The target is the flagellar protein FliT.

Target sequence: MSSDLDNLKMTYNRIYEVSLQIGQLIDRKLYSELVTFMNKKDQLLNEAGVLIEKLREKNEDVQSLTEICTKIQQQEQANIIALTSIRDEIKKELTKASKNTKLISAYSNTELKQGNILDYRQ

Starting nanobody, numbered sequentially along the chain: QVQLQESGGGLVQAGGSLRLSCAASGNIRSFLLVGWYRQAPGKEREFVAAITSVGNTNYADSVKGRFTISRDNAKNTVYLQMNSLKPEDTAVYYCASILWGYWGQGTQVTVSS

The predicted pose of the binder on its target:
Amino acid sequence: MSSDLDNLKMTYNRIYEVSLQIGQLIDRKLYSELVTFMNKKDQLLNEAGVLIEKLREKNEDVQSLTEICTKIQQQEQANIIALTSIRDEIKKELTKASKNTKLISAYSNTELKQGNILDYRQ
Amino acid sequence: QVQLQESGGGLVQAGGSLRLSCAASGNIRSFLLVGWYRQAPGKEREFVAAITSVGNTNYADSVKGRFTISRDNAKNTVYLQMNSLKPEDTAVYYCASILWGYWGQGTQVTVSS
Repeated sequence: MSSDLDNLKMTYNRIYEVSLQIGQLIDRKLYSELVTFMNKKDQLLNEAGVLIEKLREKNEDVQSLTEICTKIQQQEQANIIALTSIRDEIKKELTKASKNTKLISAYSNTELKQGNILDYRQ
Repeated sequence: QVQLQESGGGLVQAGGSLRLSCAASGNIRSFLLVGWYRQAPGKEREFVAAITSVGNTNYADSVKGRFTISRDNAKNTVYLQMNSLKPEDTAVYYCASILWGYWGQGTQVTVSS
């Protein structure tokens, strides 16, 4: 209905694509590239946040986003599990490459049962 | 910071009922799309039910007709009424702020045969 809703759906589709790429990088042990994709996800989350606030102000029905957000949550949880199991190896590689510490704190801790999967800015 | 606190879980016999609550504190704009997910041991987290700020609801096929999601905006609380419970409903149930991908620590629901 709203163009803001359509734009948010598109942004979540992009976040899902990036989350899948992050999963592939973890699976293939290509850790030096993770910072780039984490930064892209962070940028997309910023864009999503602006659109979410506009939709909140209008009290728009966002029911149509349930499915894509569920897919993102499932993929992000899988990513957290994978990173947690190899977090010492990841820290070693990222320290060598002078990478963004957000990757380490966002994915390498053991908070699987209490998550802030999509919005670590809150 | 958003905090979500689930409550109402427990042990119940098949055919019984439970009501789960999800109370939110902090940034309430995360309440545009709130719902419940569940995860049984060794299985993927699965969607259960969601409700929007305007009251529209979604349900997983496996719970339609048995579970009802509702909200009380004055209390910043979302409820999941679970009726006709089956052993396969046994899981940890998580309340989630779906748009932000935040969820709490979960509450255990165990349905005995």

All structures and effects on binding described here are computed by a predictive model, and none is measured in the laboratory.

## Variant 1: A50L

The starting nanobody is the first reference, and its A50, in CDR2, only grazes target T66. For A50L, predicted binding to the target is far lower. The model finds no convincing placement for the variant, possibly because leucine needs more room than this site offers.

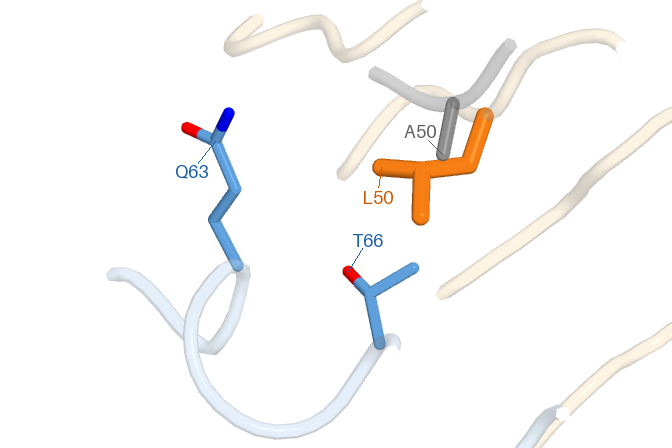
A50L beside target Q63 and T66, with the old side chain in gray, the new one in orange and target residues in blue. Dashes in these pictures mark polar contacts in a single prediction; only those that persist from model to model count as bonds in the text.

## Variant 2: N27M

N27, in CDR1, has no lasting contact with the target. In the predictions, N27M appears to compromise binding severely. No reliable complex emerges, and the contacts do not explain why this position should matter so much.

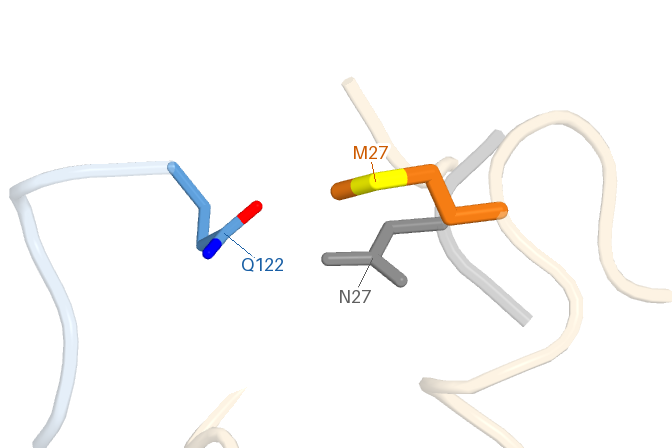
N27M near target Q122, with the variant overlaid on the reference pose.

## Variant 3: N56M

N56, in CDR2, forms a hydrogen bond with target D61. With N56M, the nanobody is expected to rank far below the reference as a binder. Its position on FliT becomes uncertain. Methionine lacks the amide that donates a hydrogen bond to aspartate, a plausible reason for the decline.

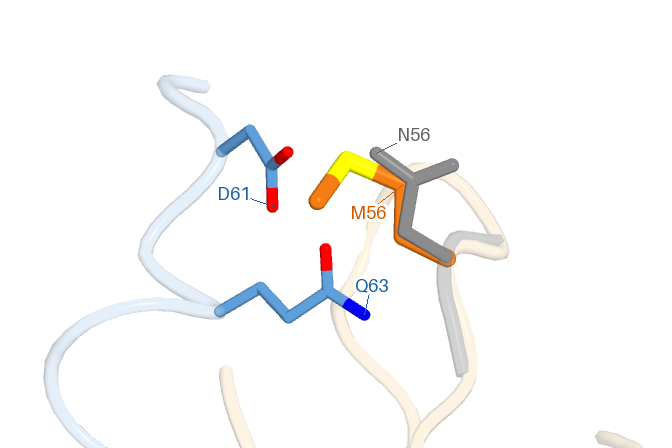
N56M with target D61 and Q63, overlaid on the reference pose.

## Variant 4: R29K and L32R

The CDR1 residues R29 and L32 both rest against target R56. For R29K with L32R, modelled binding is much weaker. The complex is too uncertain to assign new contacts. An arginine at binder position 32 may repel the target's arginine, although its effect cannot be separated from that of R29K.

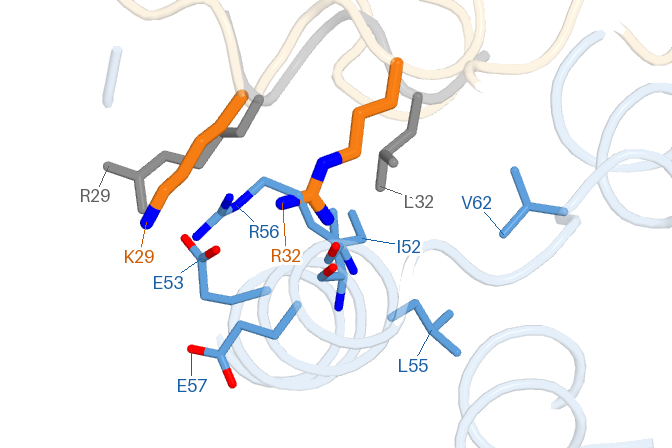
R29K and L32R overlaid on the reference pose, near target I52, L55, R56 and V62.

## Variant 5: S97E

S97 lies in CDR3 and makes no persistent contact with FliT. According to the model, S97E appears to boost binding, and this variant becomes the reference. The glutamate finds no steady partner either, though binder Y102 gains a contact with target Q122. An indirect effect on the loop is possible, but the contacts leave the gain largely unexplained.

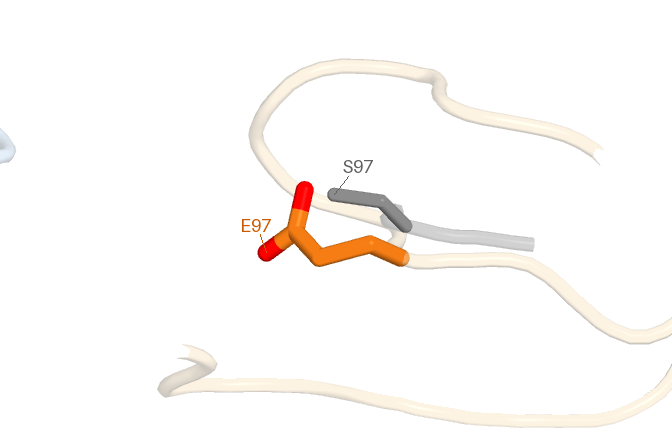
S97E, with no target residue near enough to be drawn.

## Variant 6: L99V and G101I

In CDR3, L99 lies against target Y12, I52 and L65 and hydrogen-bonds to Y12 through its backbone, while G101 brushes target N116 and L118. With L99V and G101I, the design is predicted to rank far below the reference. No dependable binding mode is found. Valine may fall short of the hydrophobic surface that leucine reaches, or the two β-branched residues may strain the loop.

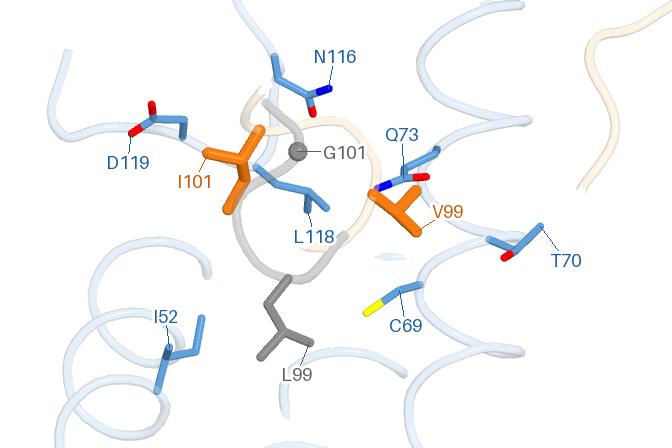
L99V and G101I overlaid on the reference pose, near target I52, C69, Q73, N116 and L118.

## Variant 7: L32Y and S53N

In the reference, L32 of CDR1 contacts target L55, R56 and V62, and S53 of CDR2 hydrogen-bonds to target N59. For L32Y with S53N, computed binding is far lower. The nanobody cannot be placed with confidence. Both side chains grow, so either might crowd the region where the target helix gives way to a loop.

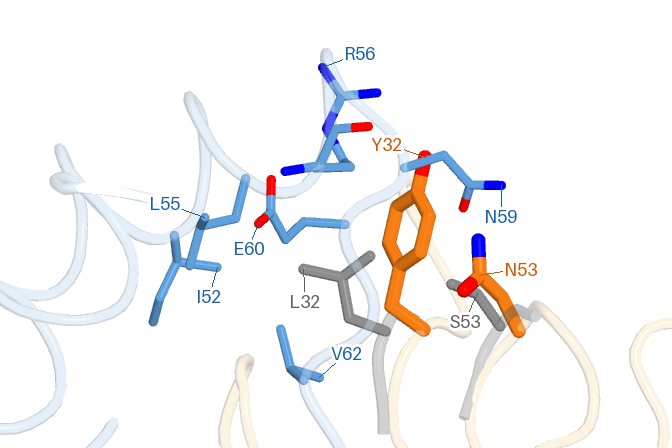
L32Y and S53N overlaid on the reference pose, beside target L55, R56, N59 and V62.

## Variant 8: S30A and N58H

S30, in CDR1, lightly touches target R56, while N58, in CDR2, lies against target Q63 and hydrogen-bonds to it. In the model, S30A with N58H appears to weaken binding greatly.

The nanobody shifts on the target. The A30 backbone bonds to target R56, H58 contacts target Q63 and T66 without a hydrogen bond, and binder Y102 leaves target Q122. The bulkier ring and the missing bond to Q63 may be responsible, but neither substitution is tested alone.

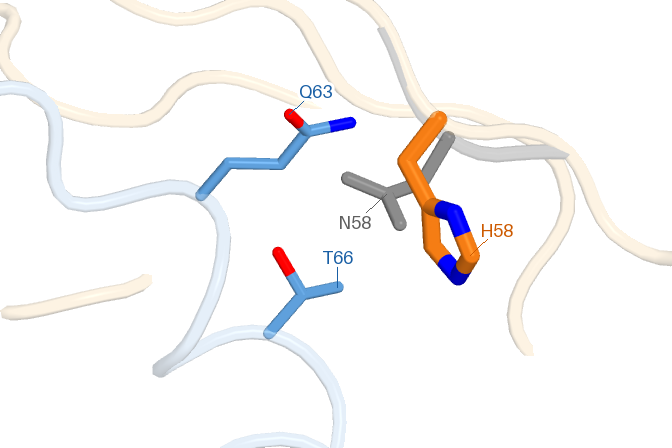
N58H with target Q63 and T66.

## Variant 9: G101T

G101 has no side chain and only skims target N116 and L118. With G101T, the nanobody likely ranks below the reference in predicted binding.

T101 contacts target Q73, I117 and L118, forms a backbone-to-backbone hydrogen bond with I117 and bonds to the backbone of L118. Binder Y37 also gains contact with Q73. These additions do not explain the decline, though a β-branched residue may impose a loop shape that costs more than they return.

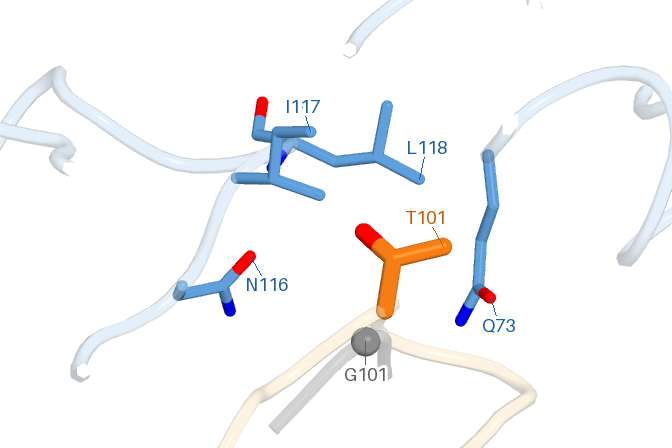
G101T with target Q73, N116, I117 and L118.

## Variant 10: G101F

The same CDR3 glycine, with its marginal contacts to target N116 and L118, now becomes phenylalanine. For G101F, predicted binding is higher, and the substitution joins S97E in the reference.

The ring settles against target Y12, L45, C69, I72 and L118, while binder Y102 loses its contact with target Q122. Unlike threonine, phenylalanine reaches a largely hydrophobic patch on the target helices, and burying that surface probably accounts for the gain.

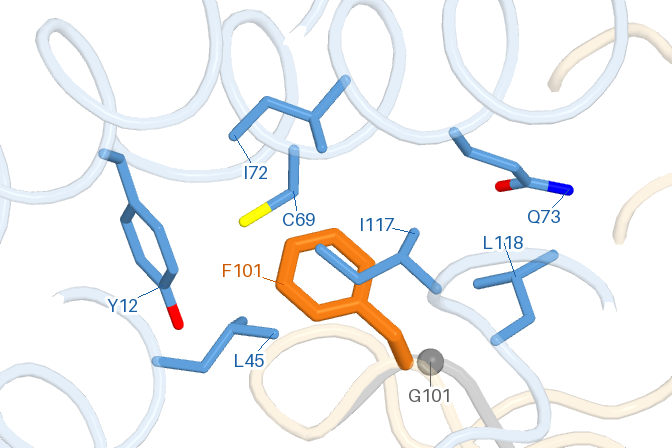
G101F among target Y12, L45, C69, I72 and L118.

## Variant 11: L33I and V54F

L33, in CDR1, sits against target T66, and V54, in CDR2, against target D61. As computed, L33I with V54F appears to impair binding sharply.

I33 now meets target V62, as does binder L99, and F54 meets target N59. Binder S53 loses its hydrogen bond to N59, and binder W100 its contact with target R121. The new ring may displace the serine from its partner, though branching at position 33 could also contribute.

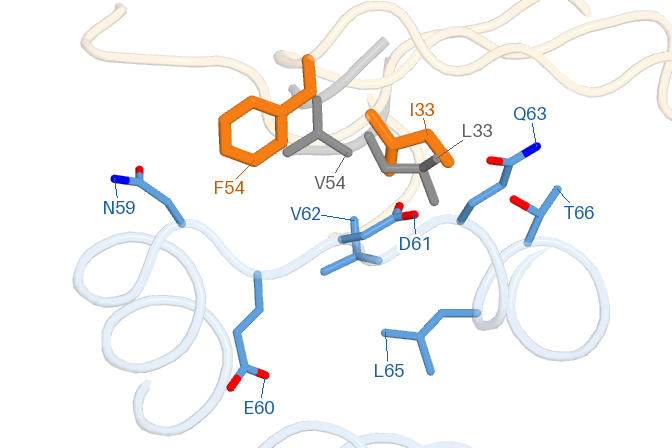
L33I and V54F with target N59, D61, V62 and T66.

## Variant 12: L99E

L99 still bonds through its backbone to target Y12 and nestles among target Y12, I52 and L65. With L99E, the design is expected to be a far poorer binder than the reference. The model settles on no clear arrangement. Burying a carboxylate among these largely nonpolar side chains would be costly, which is the likely cause.

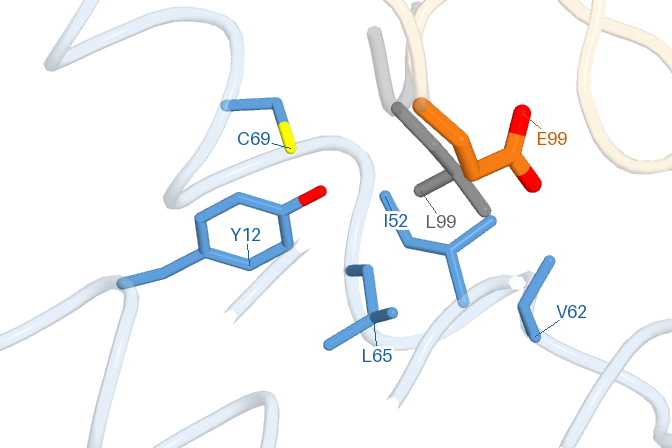
L99E overlaid on the reference pose, with target Y12, I52, V62, L65 and C69.

## Variant 13: F101V

F101 spans target Y12, L45, C69, I72 and L118. For F101V, modelled binding is much lower.

Valine makes only glancing contact with target G115 and N116. Binder N56 gains a contact with target Q63 and binder N58 a hydrogen bond to its backbone, while framework E44 parts from target Q74. Hydrophobicity alone seems insufficient at position 101, where the side chain apparently must also reach the helices.

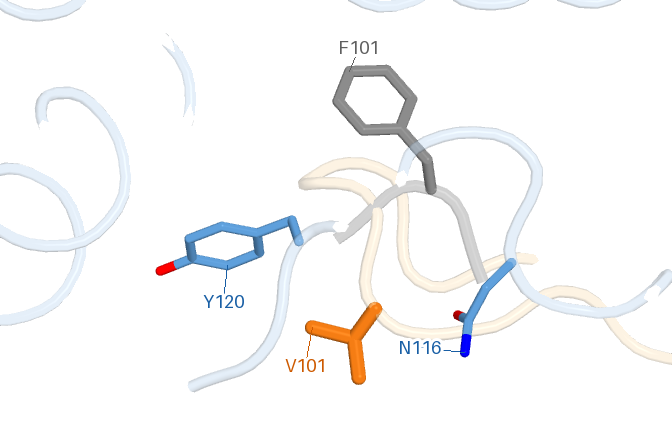
F101V near target N116 and Y120, with the reference binder overlaid on the variant's pose.

## Variant 14: E97Y and L99Y

In CDR3, E97 now just reaches target R121, and L99 engages target Y12, I52 and L65. In the predictions, E97Y with L99Y appears to compromise binding heavily. No trustworthy complex results. Tyrosine may be too bulky or polar for the leucine site, and losing the negative charge near R121 may add to the cost.

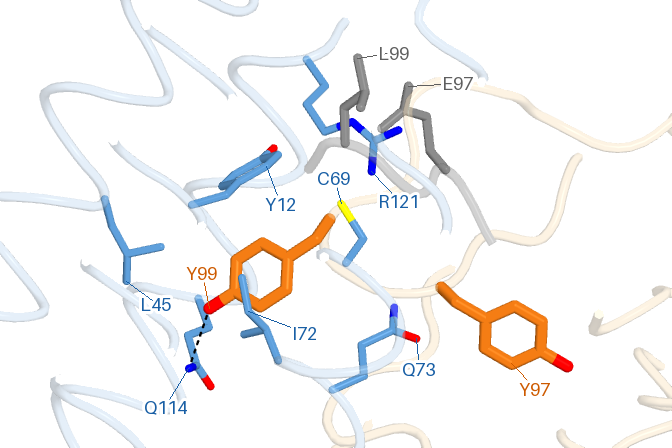
E97Y and L99Y with target Y12, L45, C69, I72 and R121.

## Variant 15: S53Y and L99F

S53 supplies the CDR2 hydrogen bond to target N59, and L99 the CDR3 contacts with target Y12, I52 and L65. With S53Y and L99F, the nanobody is predicted to fall far below the reference.

The binding geometry changes. Y53 contacts target I52 and R56, hydrogen-bonding to the latter, while F99 moves to target L45, I72 and E76 and bonds through its backbone to target K41. Binder F101 and W103 pair with the backbone of target I117 and G115, respectively, and binder Y102 also meets G115. Meanwhile, binder L32 releases target L55 and V62, and binder E44 releases target Q74. One or both rings probably fit the original arrangement poorly.

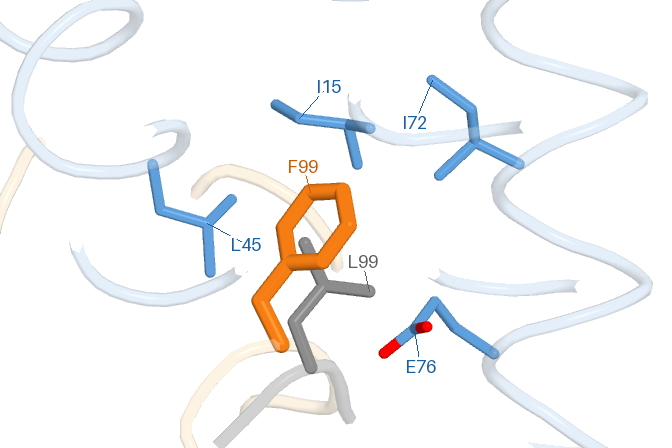
L99F with target I15, L45, I72 and E76, the reference binder overlaid on the variant's pose.

## Variant 16: N56R and E97G

N56 of CDR2 hydrogen-bonds to target D61, and E97 of CDR3 has slight contact with target R121. For N56R with E97G, computed binding is far weaker. The variant has no well-defined position on FliT. Although its charge complements aspartate, arginine may be too long for this site, and glycine may loosen CDR3.

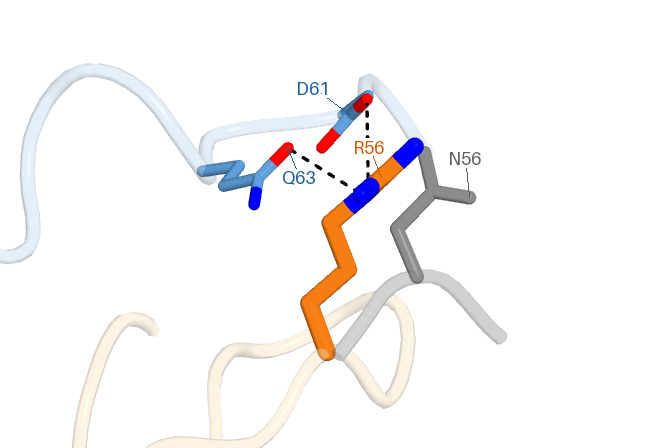
N56R with target D61 and Q63.

## Variant 17: N58T and W100N

N58, in CDR2, now contacts target Q63 and hydrogen-bonds to target T66, while W100, in CDR3, covers target G49, I52 and R121. According to the model, N58T with W100N appears to strengthen binding, and both substitutions enter the reference.

T58 hydrogen-bonds to target Q63, whereas N100 only brushes target I52 and R56. The tryptophan contacts thus seem dispensable in this combination. The gain could come from the threonine's bond, from a less crowded CDR3, or from both.

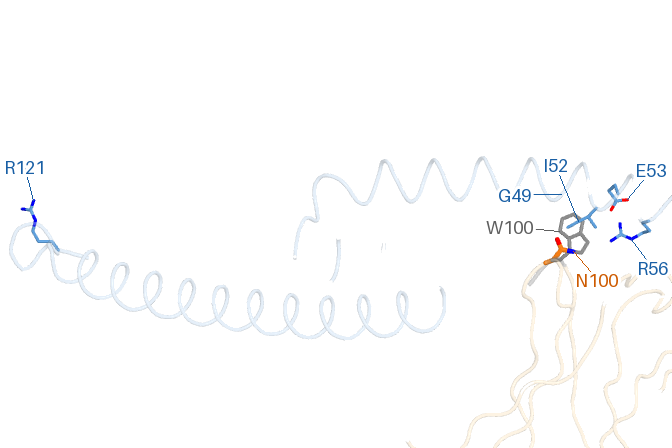
W100N with target G49, I52, E53, R56 and R121.

## Variant 18: L32D

L32, in CDR1, rests on target L55, R56 and V62. With L32D, the design is expected to rank far below the reference as a binder.

D32 retains only the contact with R56, and binder S53 loses its bond to target N59. New hydrogen bonds link the binder's R29 backbone to target R56 and binder Q105 to target Q114. A negative charge beside the target arginine apparently cannot make up for leucine's nonpolar contacts.

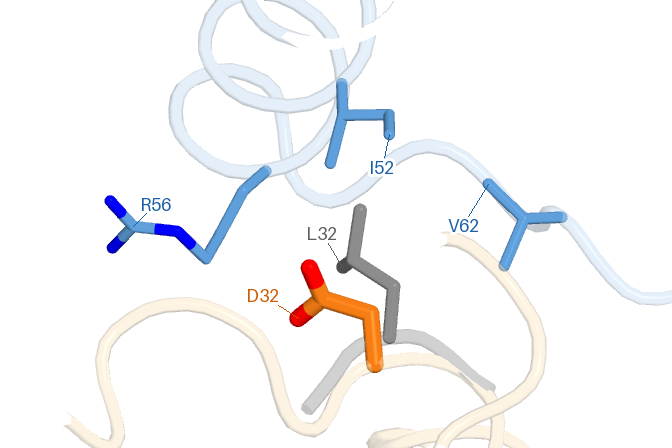
L32D near target I52, R56 and V62, with the reference binder overlaid on the variant's pose.

## The resulting design

The best design is variant 17, which carries N58T, S97E, W100N and G101F and is predicted to bind far better than the starting nanobody. Its interface is modelled with confidence.

Final sequence: QVQLQESGGGLVQAGGSLRLSCAASGNIRSFLLVGWYRQAPGKEREFVAAITSVGNTTYADSVKGRFTISRDNAKNTVYLQMNSLKPEDTAVYYCAEILNFYWGQGTQVTVSS

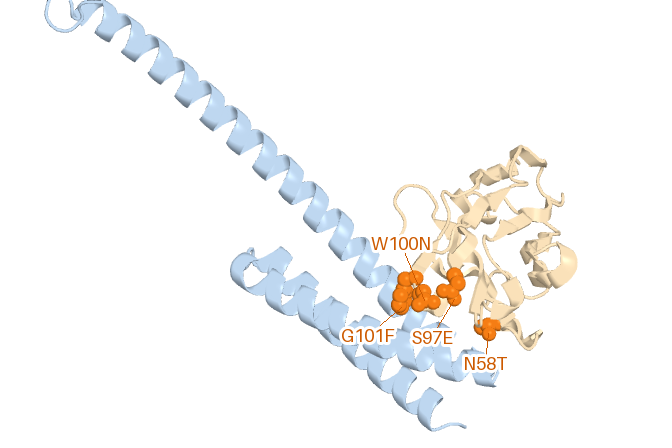
The final complex, with FliT in pale blue, the nanobody in pale orange and the side chains that differ from the start as orange spheres.

The predictions favor two hydrophobic anchors in CDR3: leucine at 99 against target Y12, I52 and L65, and phenylalanine at 101 against target Y12, L45, C69 and I72. Between them, a smaller polar residue is acceptable at 100, at least alongside T58. Glutamate is preferred to serine at 97 for reasons the contacts leave open. In CDR1, leucine at 32 provides another anchor on target L55, R56 and V62.

In CDR2, the model favors compact polar side chains, with S53, N56 and T58 hydrogen-bonding to target N59, D61 and Q63, respectively. Framework residues Y37, Q39, E44, R45, F47 and W103 line the target helix from T66 to Q77, although no variant tests them.

On the evidence of single substitutions, the predictions argue against negative charge at binder positions 32 and 99, short β-branched residues at 101, leucine at 50, and methionine at 27 or 56. Paired substitutions suggest, less firmly, avoiding aromatic rings at 32, 53, 54 and 99. The favored binder adds bulk where it can reach the hydrophobic patch on the FliT helices and keeps its hydrogen-bonding side chains in CDR2 small.